The target was a dynein light chain from the liver fluke family Opisthorchiidae, though the sequence may cover only one domain of the protein. The site combined a strand near its N-terminus with the neighbouring helix, and the binder was a nanobody of 125 residues. Every structure and outcome described here was computed, not measured.

Target sequence: MSEETQQRAVVKSAVMSEEMLNEAIYISADVVKKHKKQKKIAEEVKKAMDKKYGPTWHCVVGKDYGSFVTFDAKNLLFFYLDDQAILLFKRG

Starting nanobody: QVQLVESGGGSVQAGGSLRLSCVASGDDLSRLAVGWFRQAPGKEREGVAALRPSRGLEYYADSVKGRFTVSLDNAKNTVYLQMNSLKPEDTALYYCAADSSPRLLVVGESQADYWGQGTQVTVSA

In silico complex, binder last:
């Protein structure tokens, strides 16, 4: 059934190029398919972003939370992937 | 070359529903990123919903979440946009777009490889 095999992304806030935004969502989708623990998801997403775009990325994964962070220009994304809220930003 | 032809646009009262169709030829949509964009008069074009079938990944703009559903019929090589609970703010020219790269999935101005001609959706109060 398509809904059981589909992931759904909803972007809440983005200050990021279109290309990087798409790649960040694809990276996150792959990681979420492989890992279910939120800390592991955050770790793997951060590592993949560091590898592709250079350090220093930070990632927070949870169900529902507020956030406010300082970030390097054009390197912030907050989105839901199914029920997982993912905050991703570069600083440092 | 991929050709995309939209249909299903029209006029409807607020709260109503429409189903847009986009038929593709020249390649299988299941191998592409496929999406719906819209442009209202005086506004920039925005991504509405998208599907990467090979990844099982759907995208929705926050403004249409829960009201619109994107789907693909592989046999007909057709992508649909089911639009429910329509609002006057949904009035726009709706475009189907497809791309062989991973870039099409999200909002903002997109440089997708293939575009349809668009189908008008008008929602009256």
């Amino acid at each position: 059934m398509s809904e059981e095999t589909q992931q759904r992304a909803v972007v809440k806030s983005a200050v990021m190029s279109e290309e990087m935004l798409n790649e960040a969502i694809y990276i996150s989708a792959d990681v979420v398919k492989k890992h279910k623990k939120q800390k592991k998801i955050a770790e793997e997403v951060k590592k993949a972003m560091d590898k592709k775009y250079g350090p220093t990325w930070h990632c927070v994964v949870g169900k529902d939370y507020g956030s406010f962070v300082t970030f390097d220009a054009k390197n912030l994304l907050f989105f839901y992937l199914d029920d997982q809220a993912i905050l991703l930003f570069k600083r440092g | 070359q991929v050709q995309l032809v939209e249909s299903g646009g029209g006029s409807v009262q607020a709260g109503g529903s429409l189903r847009l169709s986009c038929v593709a030829s020249g390649d299988d949509l299941s191998r592409l990123a496929v999406g719906w964009f819209r442009q209202a008069p005086g506004k920039e074009r925005e991504g509405v919903a998208a599907l990467r079938p090979s990844r099982g990944l759907e995208y929705y703009a926050d403004s249409v979440k829960g009201r619109f559903t994107v789907s693909l019929d592989n046999a007909k090589n057709t992508v649909y946009l089911q639009m429910n609970s329509l609002k006057p703010e949904d009035t726009a020219l709706y475009y189907c777009a497809a791309d062989s790269s991973p870039r099409l999935l999200v909002v903002g101005e997109s440089q997708a490889d293939y575009w349809g001609q668009g189908t008008q959706v008008t929602v009256s109060a």

Numbering runs sequentially along each chain and follows no antibody scheme. The target residues named below all lie between 6 and 33, and those from 52 upward are the nanobody's. At the start, CDR2 and the adjoining framework ran along the target strand from Gln6 to Lys12, pairing backbone to backbone, while CDR2 side chains and part of CDR3 met the helix between Asn22 and Lys33. Each mutant was made from, and compared with, the best design so far, which I call the template.

The first mutant changed glycine 56 to aspartate and leucine 57 to valine in CDR2. Gly56 had paired with the backbone of target Gln7, while Leu57 had made a backbone hydrogen bond to Gln6 and rested against Gln7, Tyr26 and Ala29. The mutant scored far below the template and could not be placed reliably on the target. Crowding at 56 or a shorter reach at 57 could each have been responsible.

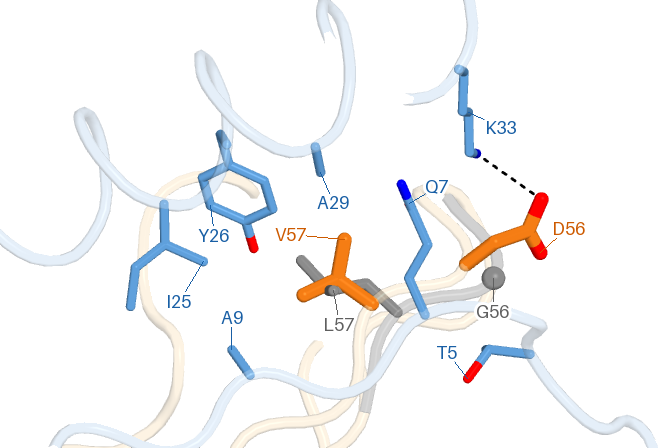
Glycine 56 to aspartate and leucine 57 to valine near target Gln7, Tyr26 and Ala29, with old side chains gray, new ones orange and target residues blue. Dashes in these pictures mark polar contacts in a single prediction; the discussion ignores those that don't recur across predictions.

Next came arginine 55 to glutamate. The arginine had lain against target Tyr26, with a salt bridge to Asp30 and a backbone hydrogen bond to Lys33. This edit was predicted to impair binding. Glutamate kept the Tyr26 and Lys33 contacts but lost the salt bridge, and an acid was probably a poor neighbour for Asp30.

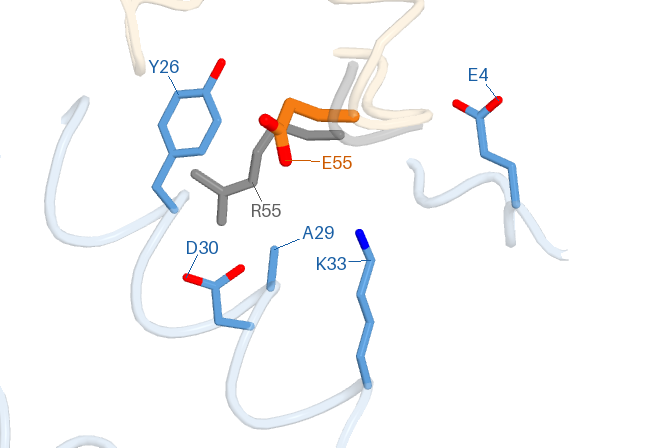
Arginine 55 to glutamate, with target Tyr26, Asp30 and Lys33.

Changing leucine 57 to arginine altered the side chain lying among target Gln7, Tyr26 and Ala29. Affinity was expected to fall sharply, and no convincing complex emerged. A long, charged residue likely could not fit this largely nonpolar space between strand and helix.

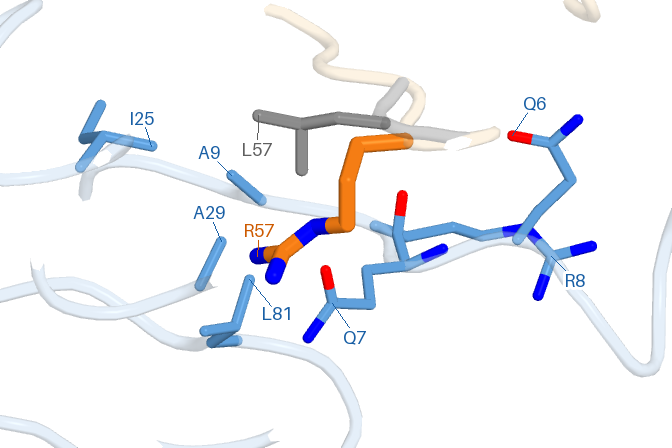
Leucine 57 to arginine, laid onto the earlier design's pose near target Gln7, Ile25 and Ala29.

In CDR3, valine 107 to histidine replaced a residue that only grazed target Glu18. The mutant scored about level with the template and was not kept. Histidine settled against Glu18, and binder Arg103 gained a salt bridge there, but Leu105 left target Tyr26 and its backbone bond to Asn22 passed to Leu104. The gains and losses may have cancelled.

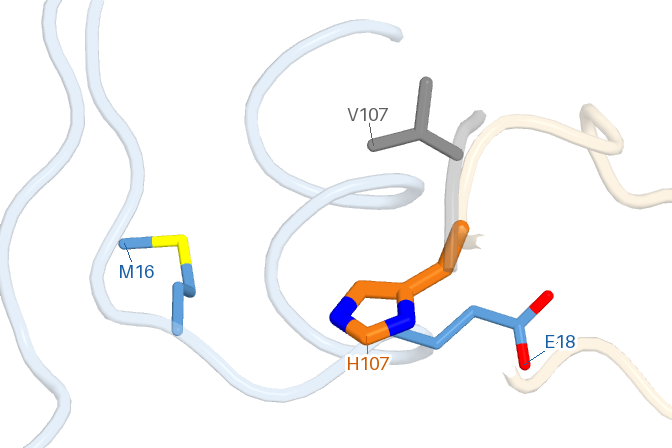
Valine 107 to histidine beside target Met16 and Glu18.

Arginine 52 to phenylalanine was then paired with glycine 56 to isoleucine. Arg52 had leaned on target Tyr26, and Gly56 had bonded to the Gln7 backbone. Together the edits were predicted to impair binding severely, leaving no dependable binding mode. A branched side chain may have obstructed the strand pairing, although losing the arginine could also have been the cause.

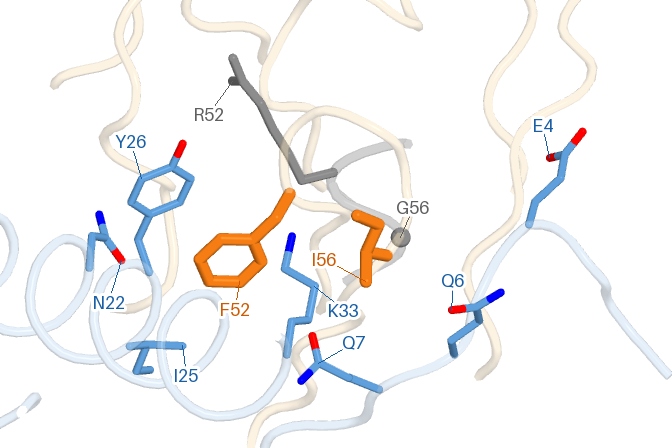
Arginine 52 to phenylalanine and glycine 56 to isoleucine, with target Gln6, Gln7 and Tyr26.

Leucine 105 to aspartate changed a CDR3 residue that touched target Tyr26 and made a backbone hydrogen bond to Asn22. It scored far below the template, and its position on the target was uncertain. Burying a carboxylate beside an aromatic ring, with no compensating charge, was probably too costly.

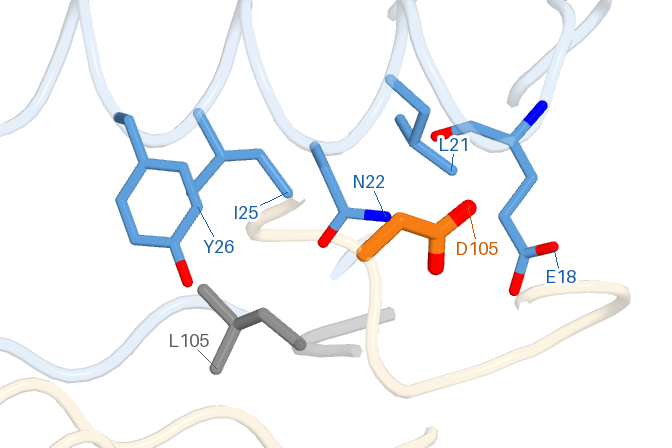
Leucine 105 to aspartate, laid onto the earlier design's pose near target Asn22, Ile25 and Tyr26.

One position earlier, leucine 104 to histidine replaced a side chain in only marginal contact with target Asn22. This was predicted to improve binding, and the mutant became the template. His104 made a backbone hydrogen bond to Tyr26, binder Gln111 bonded to Asn22, and Tyr60 extended the backbone pairing to target Val11. Such scattered gains suggested that the whole nanobody had seated better.

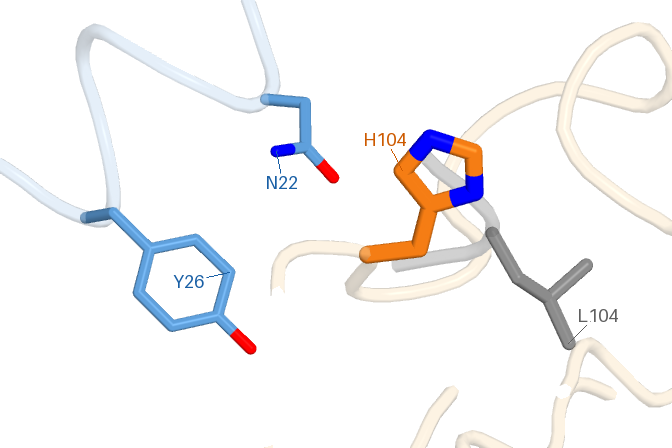
Leucine 104 to histidine near target Asn22 and Tyr26, with the old binder laid onto the new pose.

The following mutant carried tyrosine 59 to threonine and histidine 104 to phenylalanine. Tyr59 had covered target Val11, and His104 had its backbone bond to Tyr26. The pair was expected to reduce affinity. Phenylalanine preserved that bond, but threonine scarcely reached Ala9 and Val11. Despite some new contacts elsewhere, CDR3 lost hydrogen bonds to Asn22 and its packing against Leu21. Either edit might have done the harm.

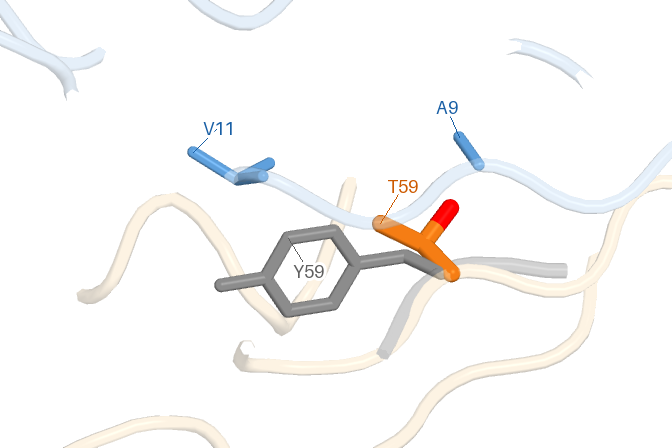
Tyrosine 59 to threonine beside target Ala9 and Val11.

Leucine 57 to threonine again changed the residue nestled against target Gln7, Tyr26 and Ala29. The mutant scored far below the template and found no well-defined placement. Since a small polar residue and a long charged one had both fared badly, the space seemed to need leucine's hydrophobic bulk.

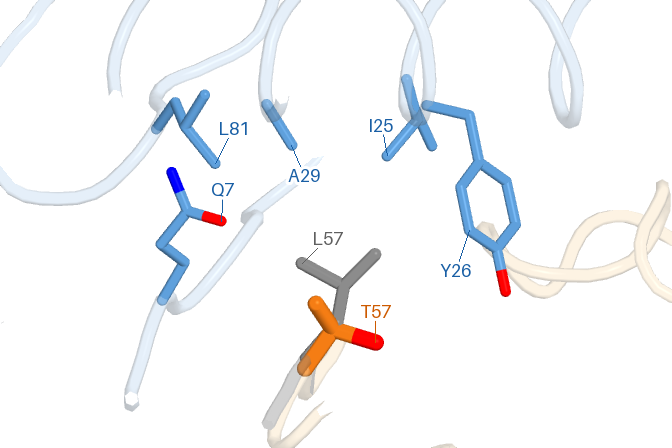
Leucine 57 to threonine, laid onto the earlier design's pose among target Gln7, Tyr26 and Ala29.

Arginine 52 to glycine removed a side chain that by now merely brushed target Tyr26. The edit was predicted to impair binding greatly, with no trustworthy model of the complex. So slight a contact did not explain this; perhaps the arginine supported the nanobody's own loops, or glycine made CDR2 too flexible.

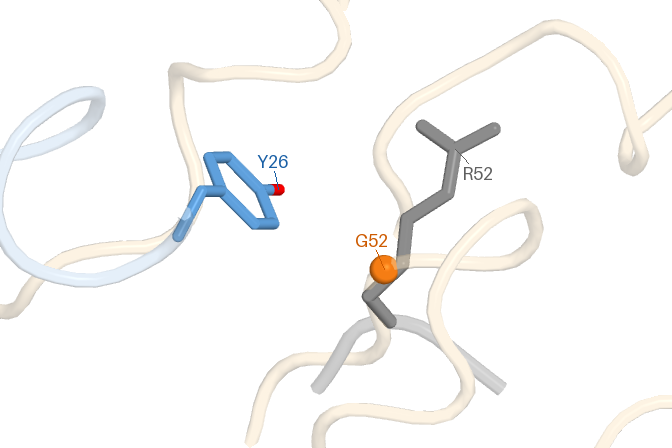
Arginine 52 to glycine next to target Tyr26.

Leucine 105 to isoleucine shifted the branch point of a residue whose backbone bonded to target Asn22. This mutant scored above the template and replaced it. The bond remained, and no new contact accounted for the gain. Isoleucine may have steadied the loop while retaining the nonpolar character that aspartate lacked.

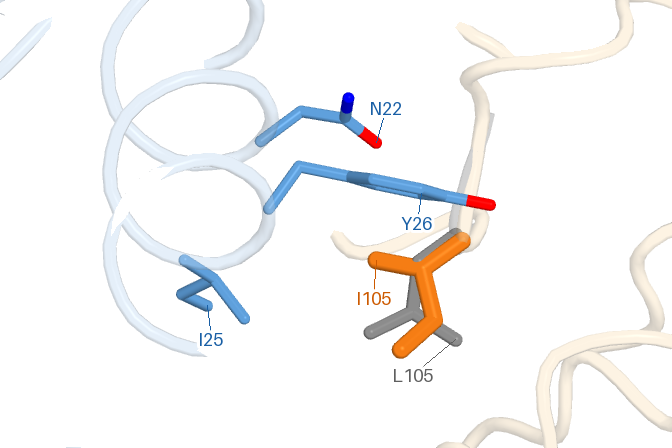
Leucine 105 to isoleucine, with target Asn22, Ile25 and Tyr26.

Further along CDR3 came serine 110 to glycine. The serine had held target Glu18 through both its backbone and its hydroxyl. The change was expected to reduce affinity. Only the backbone bond survived, and the bonds from binder Arg55 to Gln7 and from Tyr60 to Val11 also went. The hydroxyl probably helped to anchor this end of the loop.

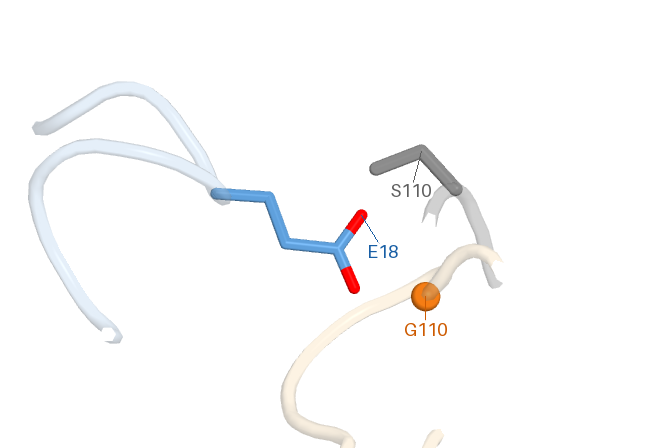
Serine 110 to glycine at target Glu18, with the old binder laid onto the new pose.

Glutamate 58 to aspartate shortened a CDR2 residue that paired with the backbone of target Gln7 and Ala9, hydrogen-bonded to Gln6 and lay along Arg8. It scored far below the template. Yet aspartate kept those contacts and added a salt bridge to Arg8, and only the bond from binder Arg55 to Gln7 disappeared. The contacts hardly explained so large a drop, though the shorter side chain may have made them under strain.

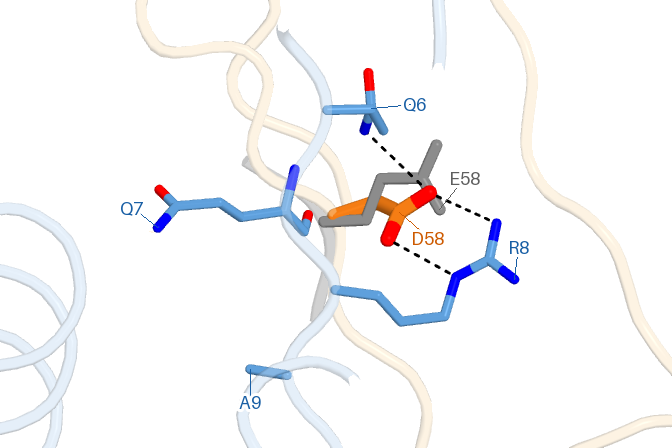
Glutamate 58 to aspartate along target Gln6, Gln7, Arg8 and Ala9.

Aspartate 99 to serine and serine 101 to arginine changed two CDR3 residues with no lasting hold on the target. They were expected to enhance affinity, and both entered the template. Arg101 formed a salt bridge with target Glu19, His104 engaged Glu19 and Asn22, and Gln111 bonded to the Glu18 backbone. Each edit made the loop more positive, which likely suited this acidic stretch of helix, but their shares could not be separated.

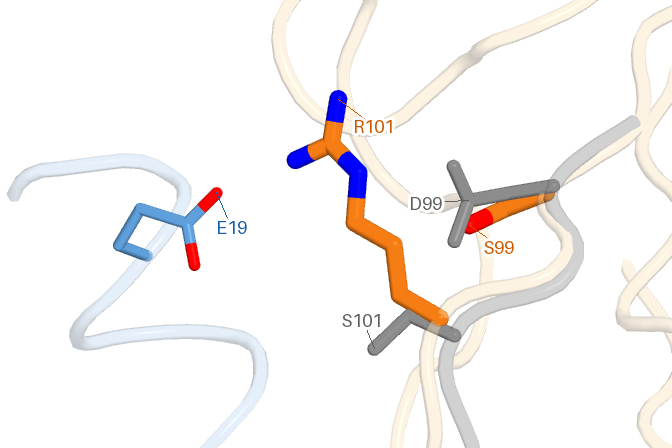
Aspartate 99 to serine and serine 101 to arginine, with target Glu19.

Glycine 56 to serine was combined with glutamine 111 to lysine. Gly56 had paired with target Gln7, while Gln111 had packed and hydrogen-bonded at Glu18 and Asn22. The combination was predicted to impair binding severely. Serine kept the pairing and added contacts with Gln6, while lysine stayed against Glu18, left Asn22 and bridged to Glu19. Binder Arg101 lost its own bridge to Glu19, and Arg103 and Tyr60 lost backbone bonds. Lysine may have competed with Arg101, though the serine could not be ruled out.

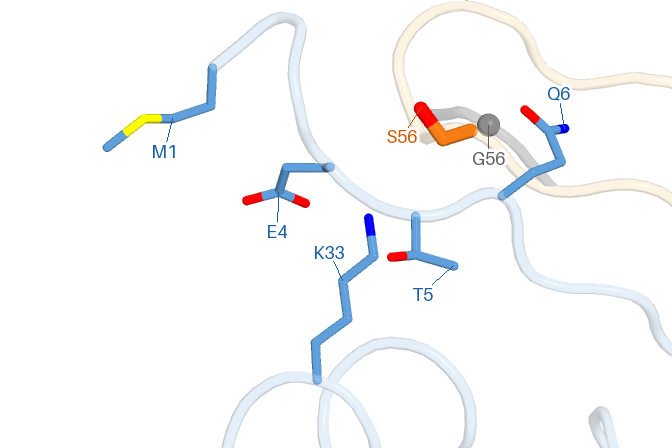
Glycine 56 to serine near target Gln6 and Lys33.

Another mutant joined arginine 55 to glutamine with serine 110 to aspartate. Arg55 now touched target Gln7, Tyr26, Ala29 and Lys33 besides bridging to Asp30, and Ser110 bonded to Glu18. This scored far below the template. Glutamine offered Asp30 only a hydrogen bond, aspartate put a negative charge beside Glu18, and the bridge from binder Arg101 to Glu19 broke. Poorer charge matching at both ends of the helix was a plausible cause.

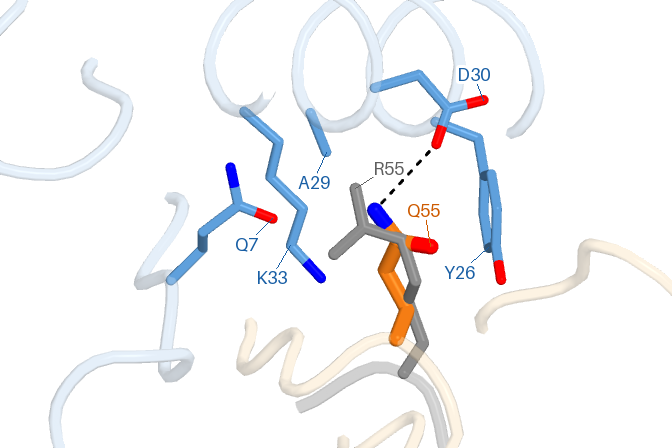
Arginine 55 to glutamine, with target Gln7, Tyr26, Asp30 and Lys33.

Valine 106 to leucine enlarged a CDR3 residue that had no consistent target contact. Predicted binding was essentially unchanged, so the template kept valine. Leucine just reached target Asn22, and binder Val107 gained contact there, while Glu109 and Gln111 lost hydrogen bonds to Glu18 and Asn22, respectively. The position appeared to be peripheral.

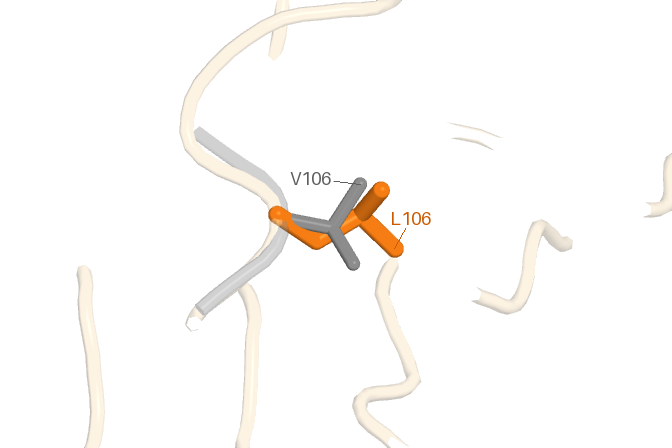
Valine 106 to leucine, with no target residue near enough to draw.

Arginine 55 to methionine came with arginine 103 to histidine. Both arginines had lain against target Tyr26 and bridged to Asp30, and Arg103 had also bridged to Glu23 and bonded to Asn22. The edits were expected to reduce affinity greatly. Methionine still lay along the helix and histidine hydrogen-bonded to Tyr26, but those salt bridges vanished, and binder Leu57, Glu58 and Tyr60 each lost a contact. Packing apparently could not make up for removing both charges.

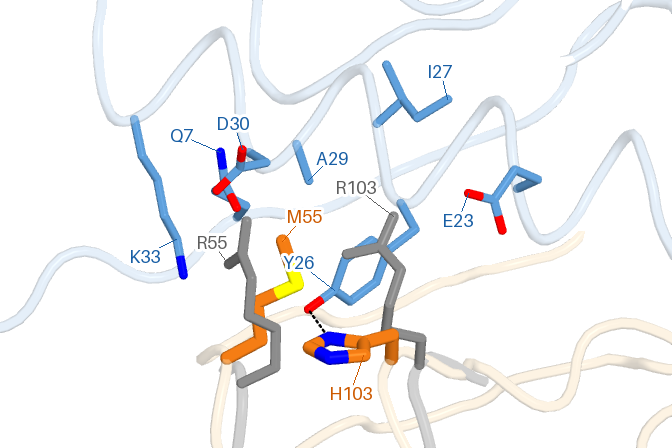
Arginine 55 to methionine and arginine 103 to histidine, with target Glu23, Tyr26 and Asp30.

Glutamate 58 to glutamine neutralised a strand-pairing residue that contacted target Gln6 and, in this template, formed a salt bridge with Arg8. The mutant scored on a par with the template and was not adopted. Glutamine retained only the backbone pairing with Gln7 and Ala9, while binder Ile105 gained contact with Tyr26. Set beside the aspartate result, this suggested that length mattered more here than charge.

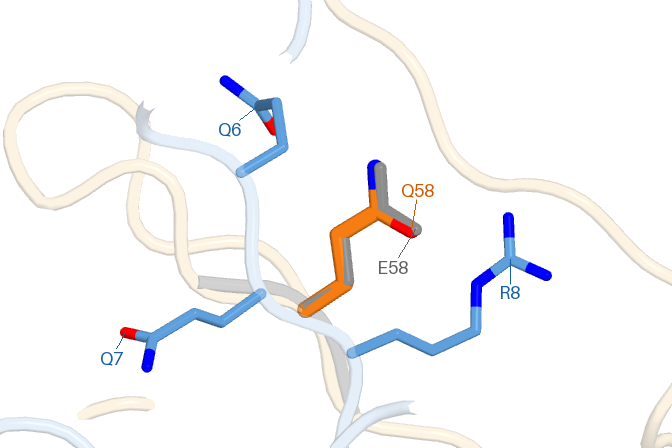
Glutamate 58 to glutamine beside target Gln6, Gln7 and Arg8.

The best design therefore carried aspartate 99 to serine, serine 101 to arginine, leucine 104 to histidine and leucine 105 to isoleucine, all in CDR3. It scored far above the starting nanobody, and its interface was predicted with confidence.

Final nanobody: QVQLVESGGGSVQAGGSLRLSCVASGDDLSRLAVGWFRQAPGKEREGVAALRPSRGLEYYADSVKGRFTVSLDNAKNTVYLQMNSLKPEDTALYYCAASSRPRHIVVGESQADYWGQGTQVTVSA

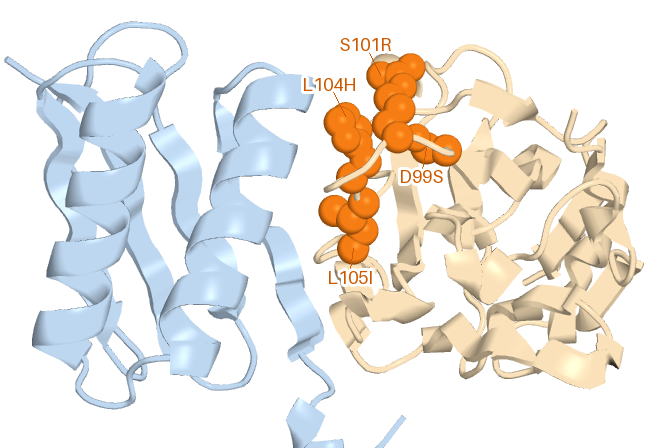
The final complex, with the target pale blue, the binder pale orange and side chains that differ from the start as orange spheres.

Against this target, the predictions favoured a binder that paired its backbone with the strand through Gly56, Glu58 and Tyr60, with hydrophobic Leu57 tucked between strand and helix. Position 58 accepted glutamate or glutamine, and Arg52 was worth keeping despite its slight contact. Glycine at 56 and tyrosine at 59 were the safer choices, although they were only ever replaced alongside other edits.

On the helix, the predictions favoured arginines at 55, 101 and 103 facing target Glu19, Glu23 and Asp30, and neutral hydrogen-bonding residues at 110 and 111 facing Glu18 and Asn22; of these, only 55 and 110 were tested alone. Histidine at 104 and isoleucine at 105 were each preferred to leucine. The things to avoid were polar or charged residues at 57, acids at 55 or 105 and probably 110, and shortening 58 to aspartate.